# Designing a minibinder against a Bacteroidota SRPBCC protein

The target is an SRPBCC domain-containing protein from Bacteroidota, possibly represented here by a single domain.

Target sequence: MENQDFSTSFLVAKSAGEAYKAIVDPRAWWSEEIEGTTDEINAEWSYHYKDLHRCKMKVVELIPDKRVAWLVTENYFNFVQDQNEWIGTRVILDISEEGDQTRVRFTHEGLIPKYECYEICSNAWSGYVNNSLRQLIETGTGMPNRGQEITSHEQIGTESNQ

Its site combines a helical stretch from Glu119 to Asn131 with strand and loop residues around Tyr49, Phe79 and Asn145. The binder is a 90-residue miniprotein.

Starting design: QNPLPPFSRIAFYALLYLIKKAIRRGNGKNPKFFRRFRRFKRKLEKEGFIISRSDIKELLKFAKEAEEYFTDKERERAEYLAKILKKALQ

Computed backbone of the complex, before any changes:
Amino acid sequence: MENQDFSTSFLVAKSAGEAYKAIVDPRAWWSEEIEGTTDEINAEWSYHYKDLHRCKMKVVELIPDKRVAWLVTENYFNFVQDQNEWIGTRVILDISEEGDQTRVRFTHEGLIPKYECYEICSNAWSGYVNNSLRQLIETGTGMPNRGQEITSHEQIGTESNQ
Amino acid sequence: QNPLPPFSRIAFYALLYLIKKAIRRGNGKNPKFFRRFRRFKRKLEKEGFIISRSDIKELLKFAKEAEEYFTDKERERAEYLAKILKKALQ
Repeated sequence: MENQDFSTSFLVAKSAGEAYKAIVDPRAWWSEEIEGTTDEINAEWSYHYKDLHRCKMKVVELIPDKRVAWLVTENYFNFVQDQNEWIGTRVILDISEEGDQTRVRFTHEGLIPKYECYEICSNAWSGYVNNSLRQLIETGTGMPNRGQEITSHEQIGTESNQ
Repeated sequence: QNPLPPFSRIAFYALLYLIKKAIRRGNGKNPKFFRRFRRFKRKLEKEGFIISRSDIKELLKFAKEAEEYFTDKERERAEYLAKILKKALQ
């Protein structure tokens, strides 16, 4: 039986508070092109990356040093047919202490293997979580998407109506 | 050691997905290519999904080899994704 929700976790030799601080700042580990407040209950924030992916999140749980949860309220992927696969799902990060270390567990509740986006999204999440977020917690520097500068000559050569 | 510039992981995996779809449609026609692609995917999994510059170059090579199996729409998307990834190598 296939597992239902995508989940991954890692351990760091940092406090739960240090992990929590990093998690609520997705600009530092997911994308610099995030607009809105990400660390207040009921706040809505948006993510975009070029023409590939746009989404909107609502902060639906904040338990200091323990849990952050975002409800996906809007989503667009240019590489799948069904745009609704993420809508209504939840991104959940749980923080727990294991001896001297802190475990961070990422769960995308509702992201399941039968969806067209699953393989793309689970692989991308694995990289952002296990490499970028973990590095942010460990060192203070993550690896988020940076805003990409498209040069003016590329825009002139390919620009149509935007 | 070569620090990698930040890049979109979703672009990498979207292109990988398009190549996978294209190879499936060519099932049986190029078993060496199919086997090489599967070996590449296993390598990525062993690396813990850490993406190196050489992984990007190898993916772009697979995308080129898969061009004849893409639909027109997939080819357009693959070219766009490849452009993003090539820029990440700069």

All structures and binding effects here are model predictions, not experimental results. Each round makes substitutions in the best binder so far, the incumbent, and compares the two.

## Round 1: P6R/S8E/Y13H

Problem: What follows from changing two loop residues and a helix 1 tyrosine together?

Solution: The combination is predicted to be strongly deleterious and is dropped. Originally, binder Pro6 rests on target Arg146, Ser8 on target Tyr49, and Tyr13 on target Ile120, Asn123 and Ala124. The variant cannot be placed reliably, so its contacts offer no explanation, and no single substitution can be blamed.

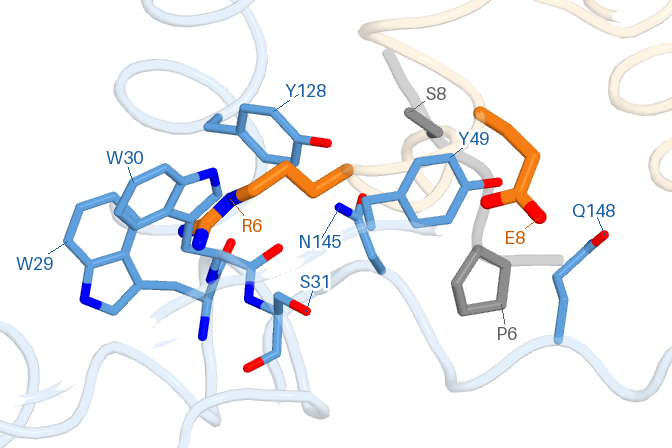
P6R/S8E laid onto the earlier pose, with old side chains gray, new ones orange and target residues, including Tyr49, Tyr128 and Asn145, blue. Here and below, any dashes link polar atoms that lie close in one sampled model; the text counts only contacts that most of the models share.

## Round 2: R9L

Problem: How does leucine compare with arginine at position 9 in helix 1?

Solution: Leucine is predicted to be beneficial and enters the incumbent. Both residues lie against target Ala124, Gly127 and Tyr128, with a backbone hydrogen bond to Tyr128. Since the partners are unchanged, the likely explanation is that this largely nonpolar patch prefers a compact, uncharged side chain.

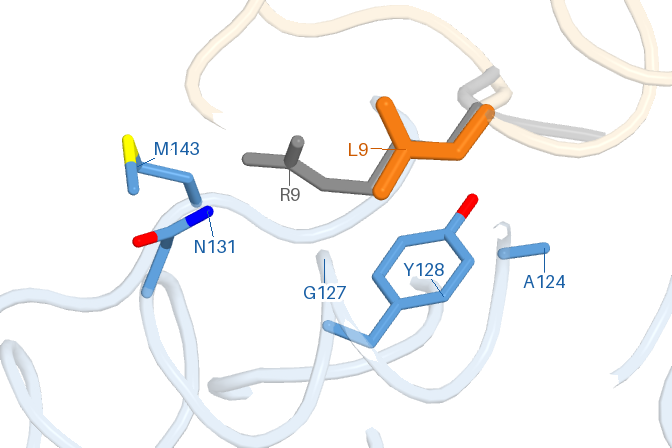
R9L beside target Ala124, Gly127 and Tyr128.

## Round 3: L9A

Problem: What if that leucine shrinks to alanine?

Solution: The change is predicted to be deleterious, so Leu9 stays. Alanine still touches target Ala124 and Tyr128 but loses Gly127 and the backbone hydrogen bond. A methyl group is probably too small to cover the patch.

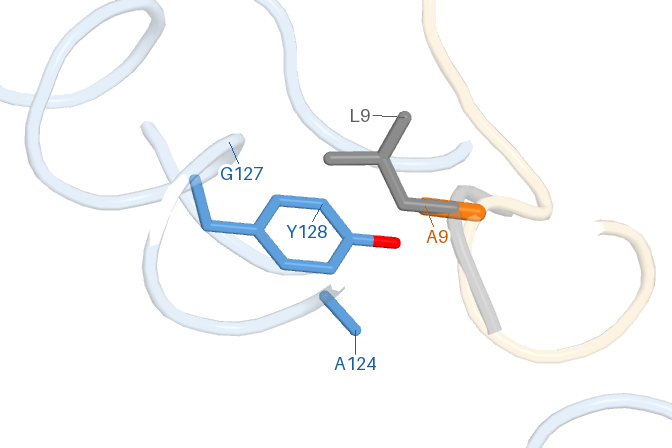
L9A with target Ala124, Gly127 and Tyr128.

## Round 4: F7V/K41R

Problem: How does the binder fare with valine at loop position 7 and arginine at position 41 in helix 2?

Solution: This pair is predicted to be beneficial, and both are carried forward. Binder Lys41 only grazes target Glu119 in the incumbent, whereas Arg41 forms a salt bridge with it. Val7, like Phe7, merely brushes the target, and binder Tyr17 and Lys21 lose contact with target Glu116. The new bridge may help, but neither substitution is tested alone.

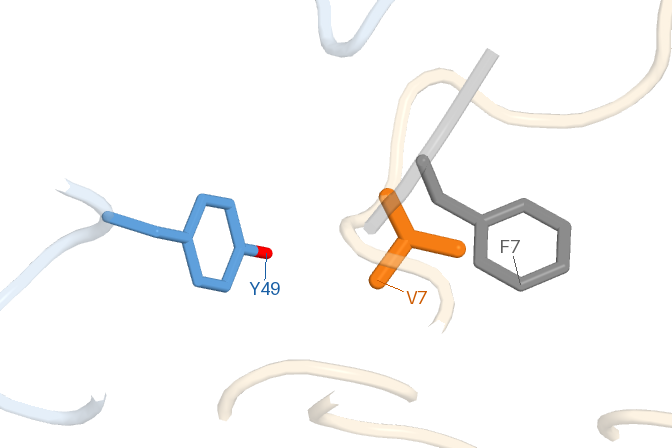
F7V near target Tyr49.

## Round 5: I10N

Problem: What does asparagine do at position 10 in helix 1?

Solution: It is predicted to be deleterious and is discarded. Binder Ile10 nestles against target Leu52, Phe77 and Phe79, while Asn10 makes only glancing contacts. A polar amide is presumably a poor match for this hydrophobic pocket.

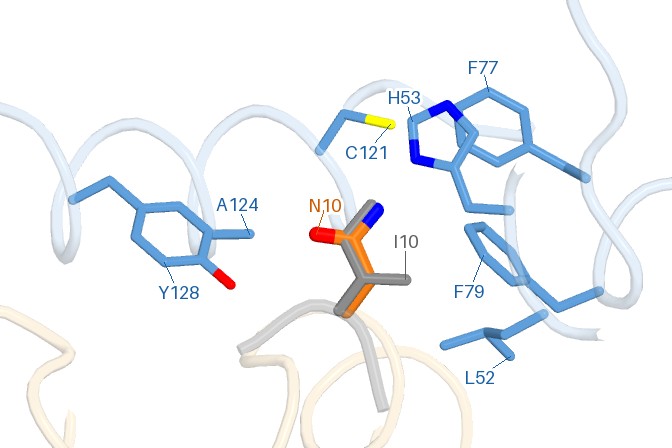
I10N among target Leu52, Phe77, Phe79 and Ala124.

## Round 6: L4P/S8N/K87E

Problem: What comes of two loop substitutions plus a charge reversal in helix 4?

Solution: Together they are predicted to be beneficial, giving a new incumbent. Binder Asn8 stays against target Tyr49, trading serine's backbone hydrogen bond there for a hydrogen bond to target Tyr47. Glu87 forms a salt bridge with target Lys50, where Lys87 has no lasting partner. Position 4 makes no stable contact either way. The new polar pairings are plausible contributors, but the credit cannot be divided.

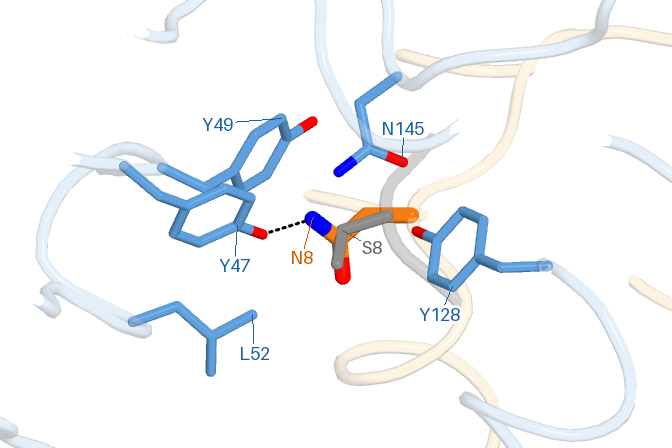
S8N beside target Tyr47 and Tyr49.

## Round 7: Y13L/A14M/K20H

Problem: How does helix 1 respond to these substitutions along one face?

Solution: The set is predicted to be strongly deleterious and is rejected. Binder positions 13 and 14 both lose target Ile120, although Met14 keeps Phe79 and reaches Leu52. His20 lacks the salt bridge from binder Lys20 to target Glu119. Binder Ile10 also loses much of its packing, suggesting that the helix sits differently, though the individual effects are unresolved.

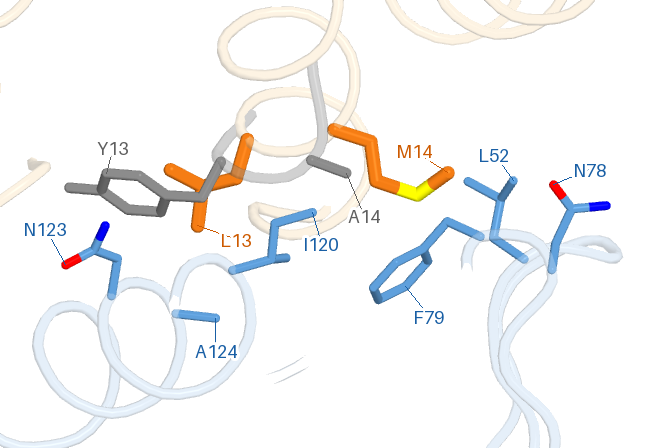
Y13L/A14M with target Leu52, Phe79, Ile120, Asn123 and Ala124.

## Round 8: A88E

Problem: What is the effect of glutamate at position 88 in helix 4?

Solution: The effect is predicted to be deleterious, and the incumbent stands. Binder Ala88 has no persistent target contact, while Glu88 hydrogen-bonds to target Tyr49. The contacts do not explain the loss, though stripping water from a carboxylate can cost more than a hydrogen bond returns.

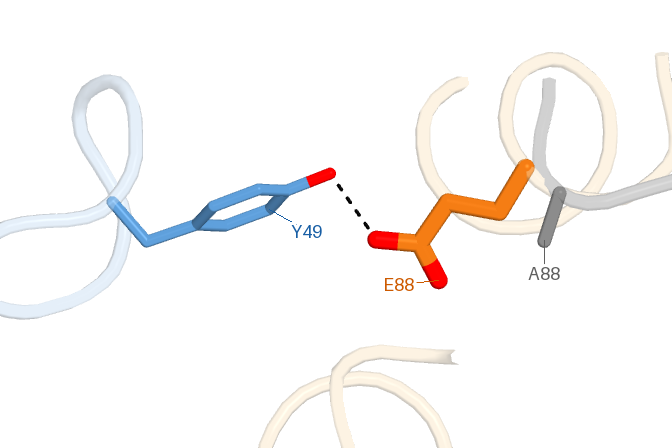
A88E near target Tyr49.

## Round 9: L9F/F49M/E87F

Problem: What happens with phenylalanine at helical positions 9 and 87 and methionine at loop position 49?

Solution: These substitutions are predicted to be strongly deleterious as a group, and none is kept. Binder Phe9 retains leucine's partners. Met49 keeps the backbone hydrogen bond to target Asn131 but loses phenylalanine's packing on target Ser126, and Phe87 gives up the salt bridge to target Lys50. This round cannot separate their effects.

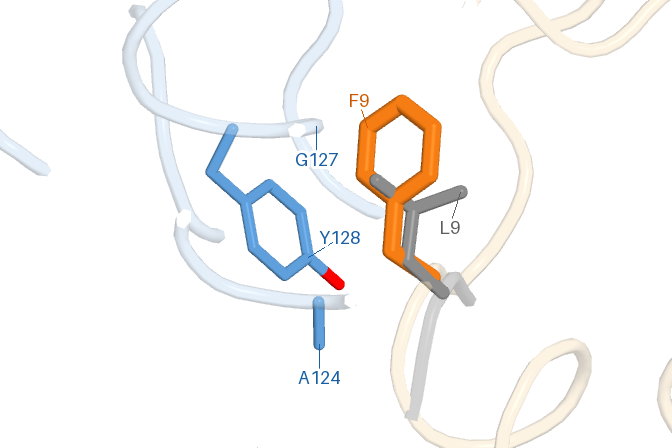
L9F against target Ala124, Gly127 and Tyr128.

## Round 10: A11Q

Problem: How does glutamine fare at position 11 in helix 1?

Solution: Glutamine is predicted to be deleterious, so alanine remains. Binder Ala11 only skims target Leu52, whereas Gln11 contacts and hydrogen-bonds to target Tyr49. Meanwhile binder Ile10 loses target Ile120, and binder Tyr80 loses its packing on target Leu52. The longer side chain may disturb its neighbors' fit.

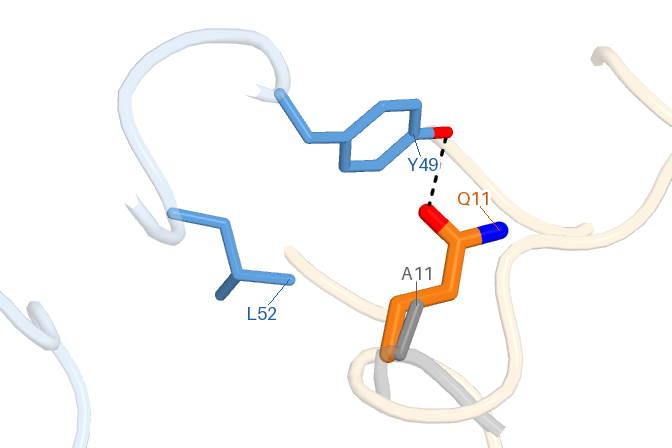
A11Q beside target Tyr49 and Leu52.

## Round 11: I50A

Problem: What results from trimming loop residue Ile50 to alanine?

Solution: The trim is predicted to be neutral and is not adopted. Binder Ile50 leans on target Asn131, which alanine scarcely reaches. That contact apparently contributes little.

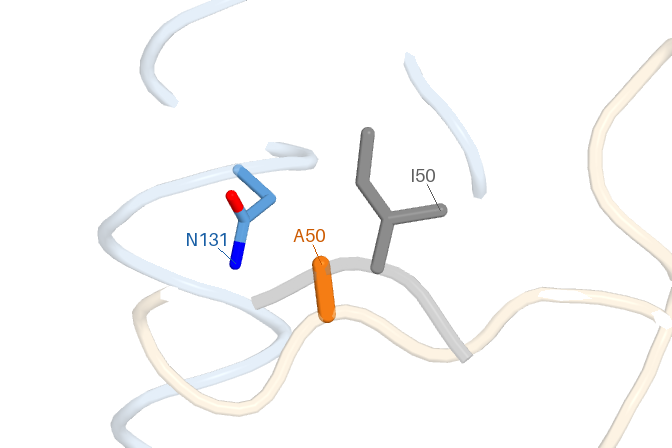
I50A next to target Asn131.

## Round 12: K73V

Problem: How does valine compare with lysine at position 73 in helix 4?

Solution: This exchange is predicted to be neutral, leaving the incumbent unchanged. Neither side chain engages the target consistently, which probably explains the indifference.

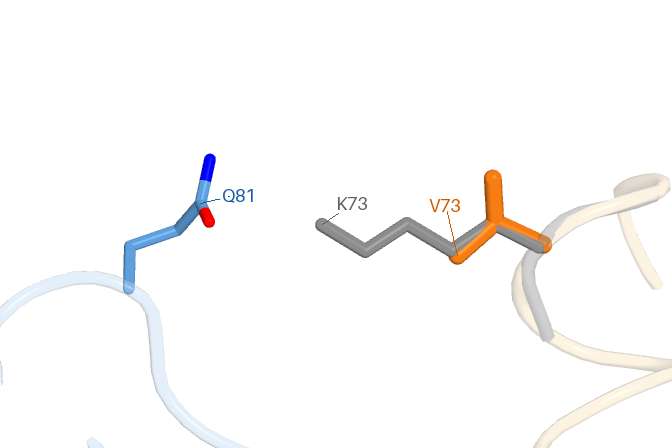
K73V with target Gln81.

## Round 13: I84E

Problem: What does glutamate do at position 84 in helix 4?

Solution: It is predicted to be strongly deleterious and is set aside. Binder Ile84 packs against target Tyr49, Lys50 and Leu52. Glu84 adds a hydrogen bond to Tyr49 and a salt bridge to Lys50, but loses Leu52, and binder Tyr80 loses its hydrogen bond to the target Asp51 backbone. The polar gains seem unable to replace hydrophobic packing.

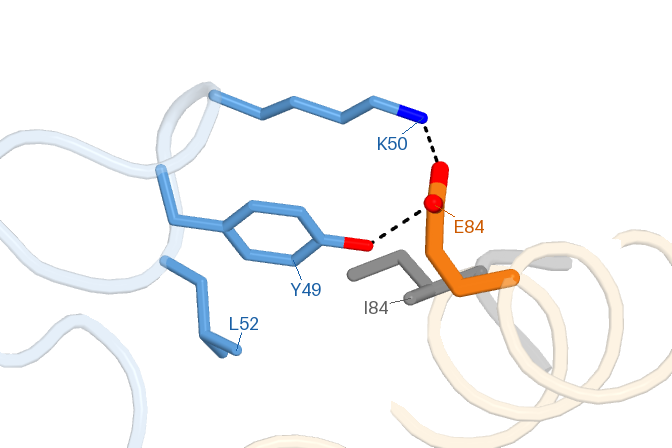
I84E with target Tyr49, Lys50 and Leu52.

## Round 14: I84T

Problem: And threonine at the same position?

Solution: Threonine is predicted to be deleterious, though less so than glutamate, and Ile84 stays. Branched like isoleucine but smaller and polar, it keeps target Tyr49 while losing Lys50 and Leu52. Both replacements suggest that this spot needs nonpolar bulk.

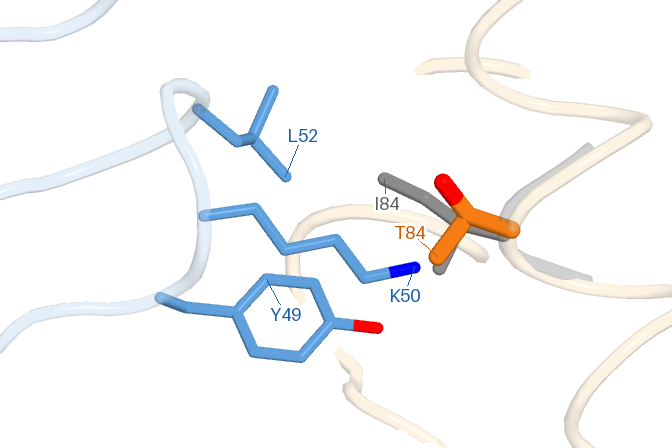
I84T with target Tyr49, Lys50 and Leu52.

## Round 15: I10M/A11Q

Problem: What happens when methionine at position 10 accompanies glutamine at position 11?

Solution: The pairing is predicted to be strongly deleterious and is not kept. Binder Met10 retains isoleucine's partners and adds target Phe77, while Gln11 again hydrogen-bonds to target Tyr49. However, binder Tyr80 loses packing on target Asp51 and Leu52, and the bridge from binder Glu87 to target Lys50 disappears. The loss exceeds that of A11Q alone, so methionine probably adds to it, at least in this combination.

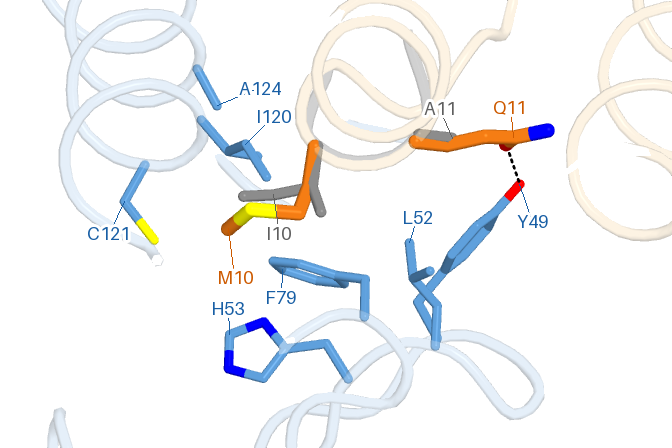
I10M/A11Q among target Tyr49, Leu52, Phe79 and Ile120.

## Round 16: L9F

Problem: What does phenylalanine at position 9 do by itself?

Solution: Alone, it is predicted to be strongly deleterious, so leucine is retained. Binder Phe9 keeps the same target partners, but contacts shift around it: binder Asn8 trades target Tyr47 for Asn145, and binder Ile10 trades target Cys121 for Phe77. The ring may be too bulky to sit well here. It could account for the loss in round 9, although that does not clear F49M or E87F.

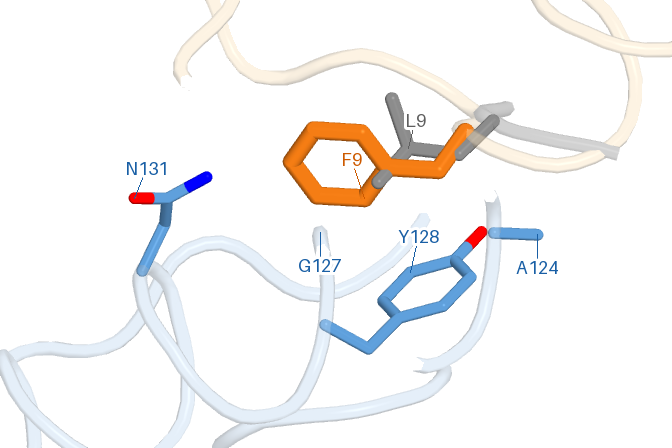
L9F beside target Ala124, Gly127, Tyr128 and Asn131.

## What this target wants from a binder

The best design is the round 6 incumbent, L4P/F7V/S8N/R9L/K41R/K87E. It is predicted to be a large improvement on the start, with a confidently modelled interface.

Final design: QNPPPPVNLIAFYALLYLIKKAIRRGNGKNPKFFRRFRRFRRKLEKEGFIISRSDIKELLKFAKEAEEYFTDKERERAEYLAKILKEALQ

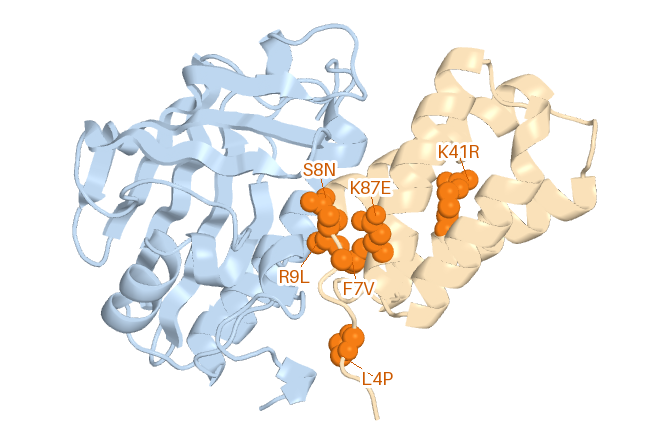
The final complex, with the target pale blue, the binder pale orange and side chains that differ from the start as orange spheres.

The predictions favor aliphatic side chains at the center of the interface: binder Leu9 over target Ala124, Gly127 and Tyr128; binder Ile10 among target Leu52, Phe79 and Ile120; and binder Ile84 against target Tyr49, Lys50 and Leu52. Binder Tyr13, Ala14, Tyr17, Phe49 and Tyr80 supply further packing, though none is tested individually.

Around that center, the favored design pairs binder Asn8 with target Tyr47, binder Lys20 with target Glu119, and binder Glu87 with target Lys50. Evidence for these polar pairings comes only from combined substitutions. Binder positions 50 and 73 tolerate the replacements tried.

The predictions argue against alanine, arginine or especially phenylalanine at binder position 9, polar residues at 10 and 84, and replacing the alanines at 11 and 88 with longer polar side chains. At this site, a new hydrogen bond or salt bridge does not appear to repay the loss of close nonpolar packing.